Designing a minibinder for a bacterial peptidase S24-like protein

Target sequence: MNKSTFEEQLEKNGKLIYTNKGDSMMPLIKQDRDLVVIEPVSGRLKKYDVPLYKRDSGQYVLHRILKVRDEDYVICGDNRCVKEYGITDRHIIGVLTGIVRKGKDVSVKSLKYRLYVHLWCDLFPVRAFIIRAVHKLQKMKRKKGNL

Starting binder sequence: MIVHVKYNDKEVEIDIDEENLSDSMVANKALKKLKKRGIKGKVFHFQYIDSKGNTRSFNLILDIDVD

Here is the predicted structure of the unmutated complex.
Amino acid sequence: MNKSTFEEQLEKNGKLIYTNKGDSMMPLIKQDRDLVVIEPVSGRLKKYDVPLYKRDSGQYVLHRILKVRDEDYVICGDNRCVKEYGITDRHIIGVLTGIVRKGKDVSVKSLKYRLYVHLWCDLFPVRAFIIRAVHKLQKMKRKKGNL
Amino acid sequence: MIVHVKYNDKEVEIDIDEENLSDSMVANKALKKLKKRGIKGKVFHFQYIDSKGNTRSFNLILDIDVD
């Protein structure tokens, strides 16, 4: 059996479903608990969409669009504080359409999802402060020297 | 319903009691049962017949390295 690229899997099946190792989309998506559903892109993406994209470096990323600009997207992971620029439509592989969280299907069109997005993303300075505090506490717990 | 699962050149069948599930919910419930049976894999291909009689198929990929 050969490994296929995410692009090939999405093209072949019209849908890509996976579990994620990373935490960049926390608190929305947790490893070992949540399934992520990616579908093909139709047209330009919008603010709050969550593309799966490939950087020029070859790295695959699932982060949220915070602003649509004429030539690119401004993007940041839900658990990140630093915005990314320069991602264009040609980098985009697919877009998040749903999550299975705690055994329940959560559509990106649902009310709970929309409330999360607006509360978490529209207050970016407060979010960034909270994220930095949480990451600092997590680093302290991992280093055992903090016990 | 019966979900056919292919992984690592092997096949198994998973019985899911519910109907009218989305692909993602089928994946979720099937994965839970696969784990209980001690079945390990990186890529699982699922195929099943939905409540309307249509054949549906999709892949589930575990623990991908996406930032």

The binder's fourth strand pairs with the target strand at I17 and T19. Its first helix lies against target V100 through D105, and its tail reaches target Y60 through L62. All structures and binding effects here come from computer prediction, not laboratory measurement. Each step is compared with the baseline, the best design so far, and every replacement is in the binder.

Q: What does M25→Q/I64→E do, given that M25 rests on target V100 and G103 through D105, and I64 on target F6 and Y18?

A: It brings a predicted loss, and the baseline stays. Q25 hydrogen-bonds to the target G103 backbone but leaves V100, while E64 keeps isoleucine's contacts. Either polar side chain may be a poor match for its nonpolar neighbors.

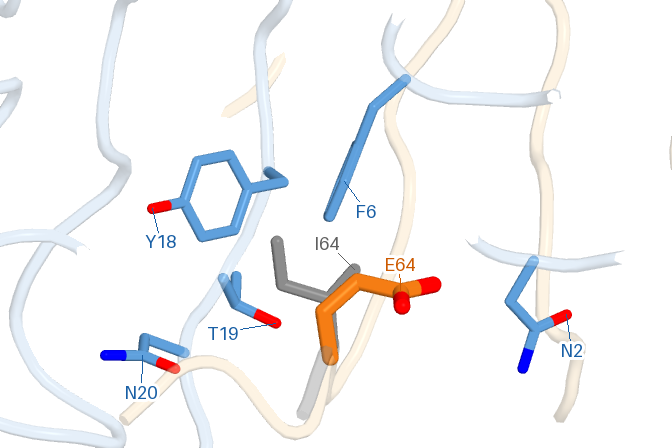
I64→E near target F6, Y18 and T19, with the old side chain gray, the new one orange and target residues blue. These views use one predicted model apiece and draw its polar contacts as dashes; a bond that most other predictions lack is treated as absent in the text.

Q: And I64→A, which shortens the side chain touching target F6 and Y18?

A: A predicted gain makes this the new baseline. A64 keeps target Y18 but gives up F6 and a backbone bond to K21. Binder V66 now reaches target Y18, and binder D67 trades a salt bridge with target R80 for a hydrogen bond to Q59. Less bulk may let the tail settle better.

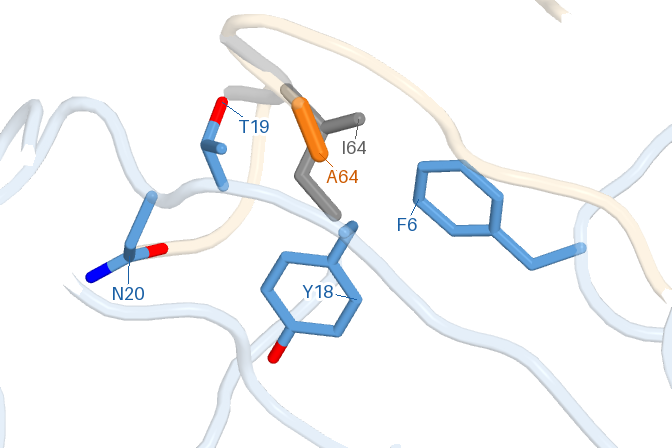
I64→A beside target F6 and Y18.

Q: I61 packs against target F6 and L16, and L62 grazes target T19. What about I61→Y/L62→N?

A: The prediction hardly moves, so neither is kept. Y61 adds target Q9 and Y18, and N62 hydrogen-bonds to T19. Binder S22 and D23, however, lose their links to target D105 and K15, perhaps offsetting the additions.

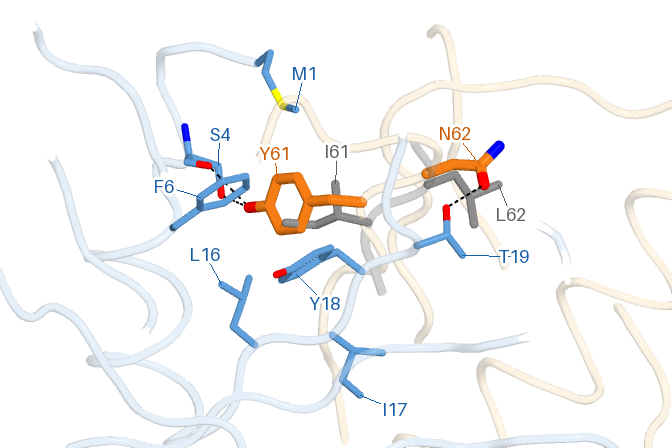
I61→Y/L62→N with target F6, L16, Y18 and T19.

Q: Binder S24 hydrogen-bonds to target D105. How does S24→A fare?

A: Predicted binding holds level, and serine stays. Alanine cannot make that bond and only brushes target I17, L35, V37 and V100, so the bond appears dispensable.

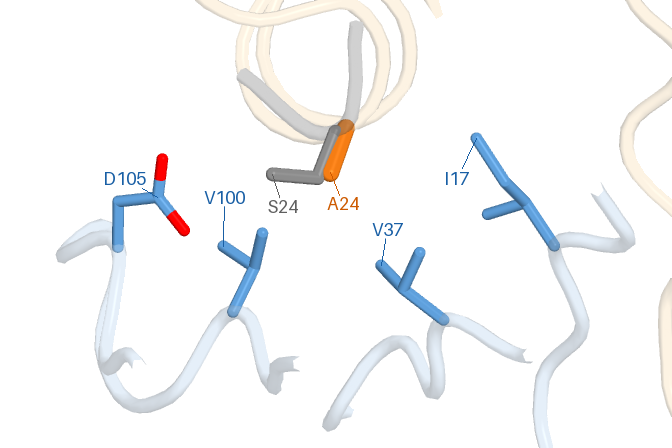
S24→A near target I17, V37, V100 and D105.

Q: What follows N28→E/L60→Q, where N28 touches target V100 and L60 lies on target I17 and Y18?

A: A large predicted loss rules out the pair. E28 adds target L35 and a bond to the G103 backbone, but Q60 loses Y18, and binder M25 slips off target V100. Weaker nonpolar packing is a plausible cause, though the replacements cannot be judged separately.

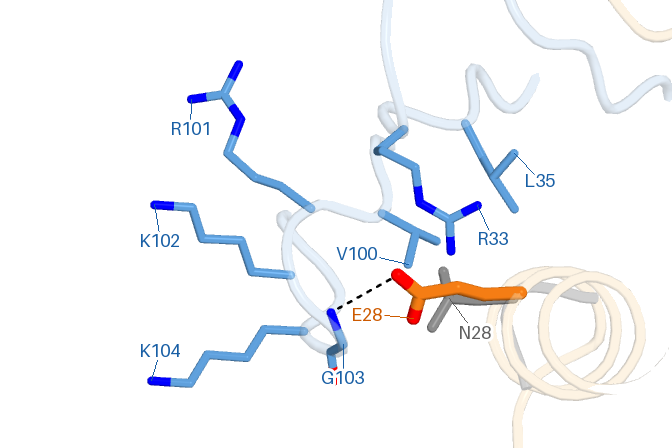
N28→E near target L35, V100 and G103.

Q: What about S24→R/S57→D, replacing the serines that bond to target D105 and skim target N13?

A: No real change is predicted, and the baseline stands. R24 packs on target V37 and V100 and forms salt bridges with E39 and D105, while D57 still only skims N13. Binder S22 and M25 lose hold of target D105, which may cancel any benefit.

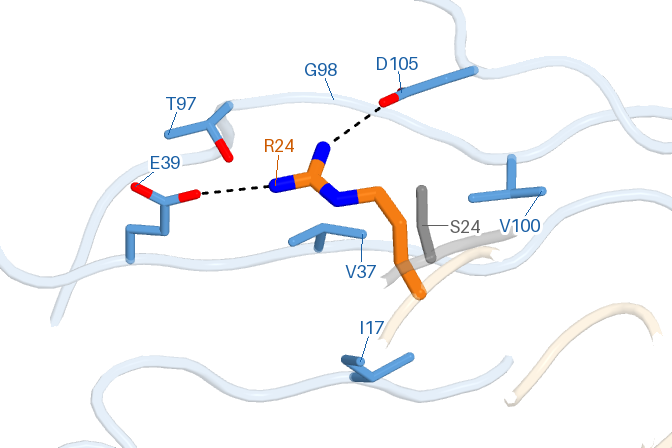
S24→R with target V37, E39, V100 and D105.

Q: V66 nestles among target F6, Y18, L52, Y60, V61 and L62. What comes of V66→I?

A: It is a predicted tie, so valine remains. Isoleucine touches the same residues, suggesting that this hydrophobic patch has room for an extra carbon without rewarding it.

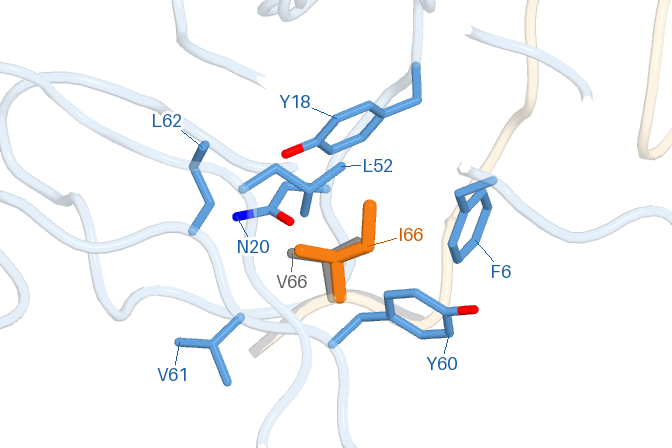
V66→I among target F6, Y18, L52 and Y60 through L62.

Q: How does I61→V/D67→Q fare, with I61 on target F6 and L16, and D67 bonded to target S24, Q59, Y60 and L62?

A: The pair earns a predicted gain and becomes the baseline. V61 releases target L16 but keeps F6 and the strand pairing. Q67 retains those bonds and also packs against target Q59, while binder S57 gains a hydrogen bond to target N13. A smaller strand residue or a longer, neutral tail residue could be responsible.

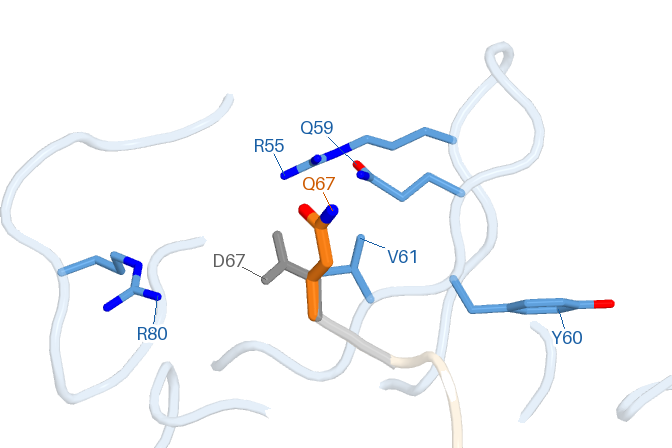
D67→Q near target R55, Q59, Y60 and R80.

Q: On this baseline, binder S24 bonds to target D105 and V66 sits on target Y18, L52 and Y60 through L62. What does S24→A/V66→I do?

A: Neither gain nor loss is predicted, and both are set aside. I66 reaches target F6, while the D105 bond disappears, as does binder Q67's backbone bond to target S24. Both positions seem tolerant.

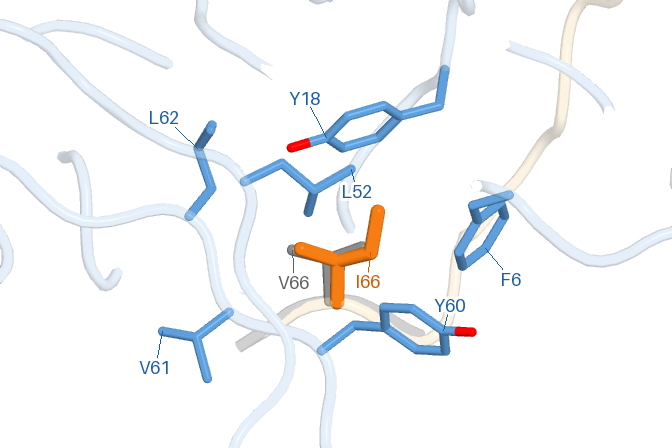
V66→I with target F6, Y18, L52 and Y60.

Q: What happens with D9→G, in a binder loop that has no lasting contact with the target?

A: The predicted result is essentially unchanged, so D9 stays. Glycine makes no steady contact either, as fits a position away from the interface.

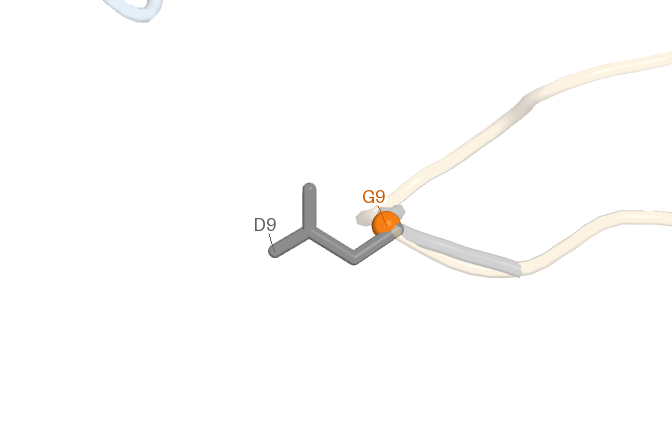
D9→G, with no target residue near enough to draw.

Q: N28 touches target V100, and A64 touches target Y18. What is the effect of N28→E/A64→V?

A: Predicted binding suffers a large loss, and the pair is dropped. E28 again reaches target L35 and G103, and V64 restores contact with F6 and K21. Yet binder S57, N59 and V61 lose contacts with target N13, Q9 and F6, respectively. Bulk at 64 may displace the strand, but E28 is also suspect, since both variants carrying it fall sharply.

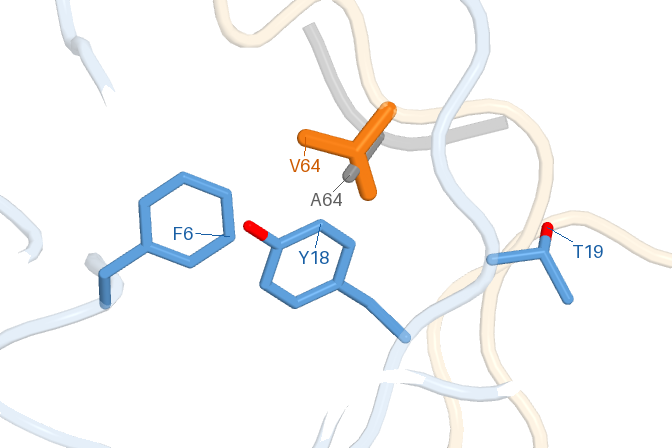
A64→V beside target F6, Y18 and T19.

Q: What does M25→Q do alone, where methionine covers target V100 and G103 through D105?

A: The outcome is a predicted loss, so methionine stays. Q25 bonds to the target G103 backbone and keeps D105, but no longer packs on V100 or K104. The hydrogen bond apparently cannot repay the lost packing. This replacement could also account for the first step's loss.

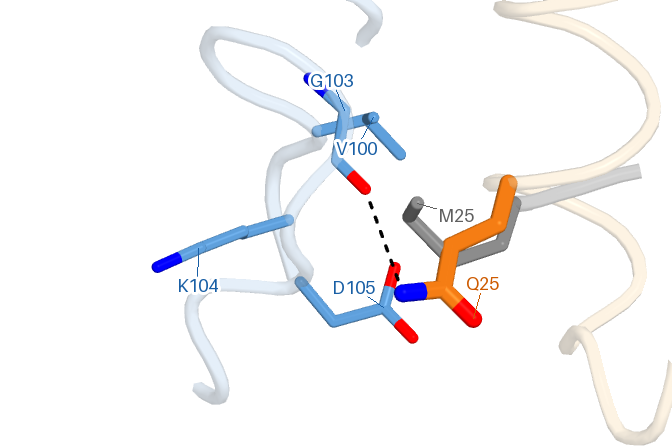
M25→Q against target V100, G103, K104 and D105.

Q: And L60→D/D65→N, with L60 on target I17 and Y18, and D65 just brushing target Y60?

A: This gives a large predicted loss and is discarded. The model cannot place the binder reliably, so no new contacts can be read. Putting a charge against nonpolar target residues is the likelier cause, although D65→N is not tested alone.

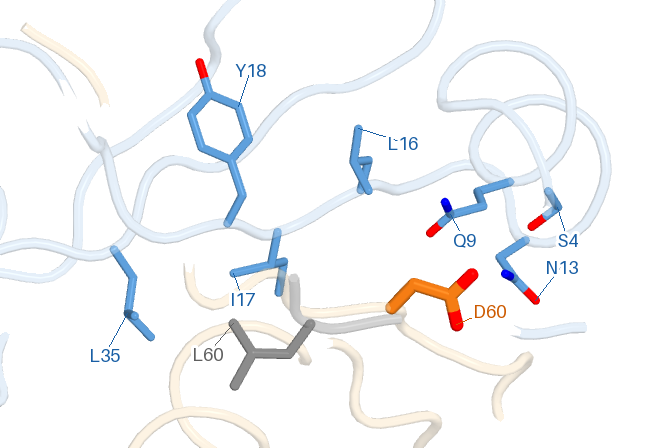
L60→D, overlaid on the earlier design's pose, near target L16, I17, Y18 and L35.

Q: How does S24→A by itself fare on the current baseline, where the serine still bonds to target D105?

A: It comes out even in the prediction and is not adopted. Alanine makes only glancing contacts, and binder S57 loses its bond to target N13. Neither hydrogen bond seems essential.

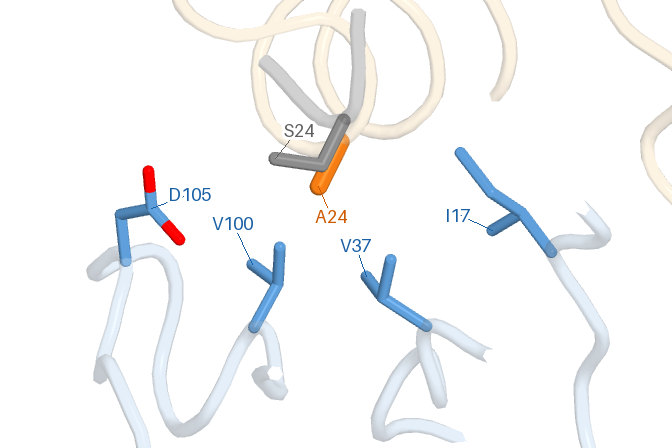
S24→A facing target I17, V37, V100 and D105.

Q: R56 sits near the similarly charged target K15, and L60 packs on target I17 and Y18. What results from R56→D/L60→Y?

A: The model predicts a large loss, leaving the baseline in place. D56 removes the like-charge pairing but finds no steady partner. Y60 keeps leucine's contacts, adds target L35 and T19, and hydrogen-bonds to T19. These contacts do not explain the drop. Tyrosine may be too bulky or polar here, or D56 may be at fault.

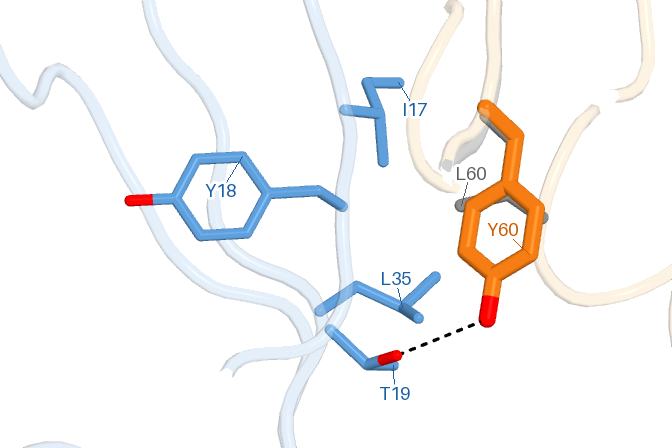
L60→Y with target I17, Y18, T19 and L35.

Q: What about S57→I/V66→I, where S57 bonds to target N13 and V66 lies on target Y18, L52 and Y60 through L62?

A: Predicted binding stays about the same, and neither is kept. I57 merely grazes target N13, I66 adds F6, and binder Q67 loses its backbone bond to target S24. These small exchanges appear to matter little.

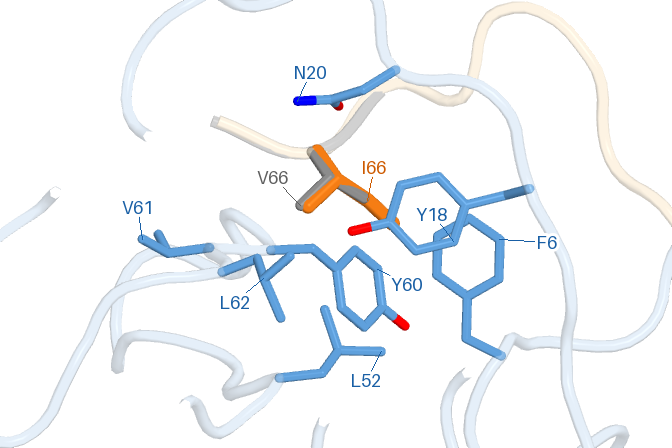
V66→I near target F6, Y18, L52 and L62.

The best design carries I61→V/I64→A/D67→Q. It shows a predicted gain over the start, with a confidently modelled interface.

Final binder sequence: MIVHVKYNDKEVEIDIDEENLSDSMVANKALKKLKKRGIKGKVFHFQYIDSKGNTRSFNLVLDADVQ

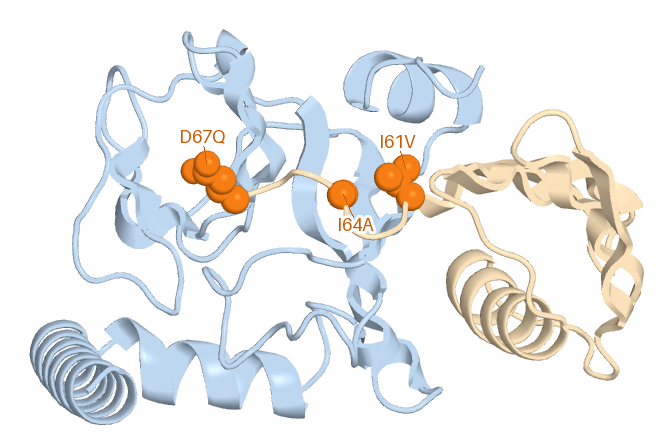
The final complex, with the target pale blue, the binder pale orange and side chains that differ from the start as orange spheres.

Q: What does this target want from a binder?

A: The predictions favor backbone pairing with target I17 and T19, supported by nonpolar side chains: methionine at binder 25 against target V100 and K104, leucine at 60 against target I17 and Y18, and valine or isoleucine at 66 against target L52 and Y60 through L62. They prefer small alanine at binder 64 to isoleucine, and favor valine at 61 with glutamine at 67, a combination tested only together. Binder positions 9, 24 and 57 tolerate the alternatives tried.

The predictions argue against glutamine at 25. They also discourage glutamate at 28 and glutamine, aspartate or tyrosine at 60, though each of these appears only alongside another replacement. Added hydrogen bonds and salt bridges do not reliably improve predicted binding, especially when nonpolar packing is given up for them.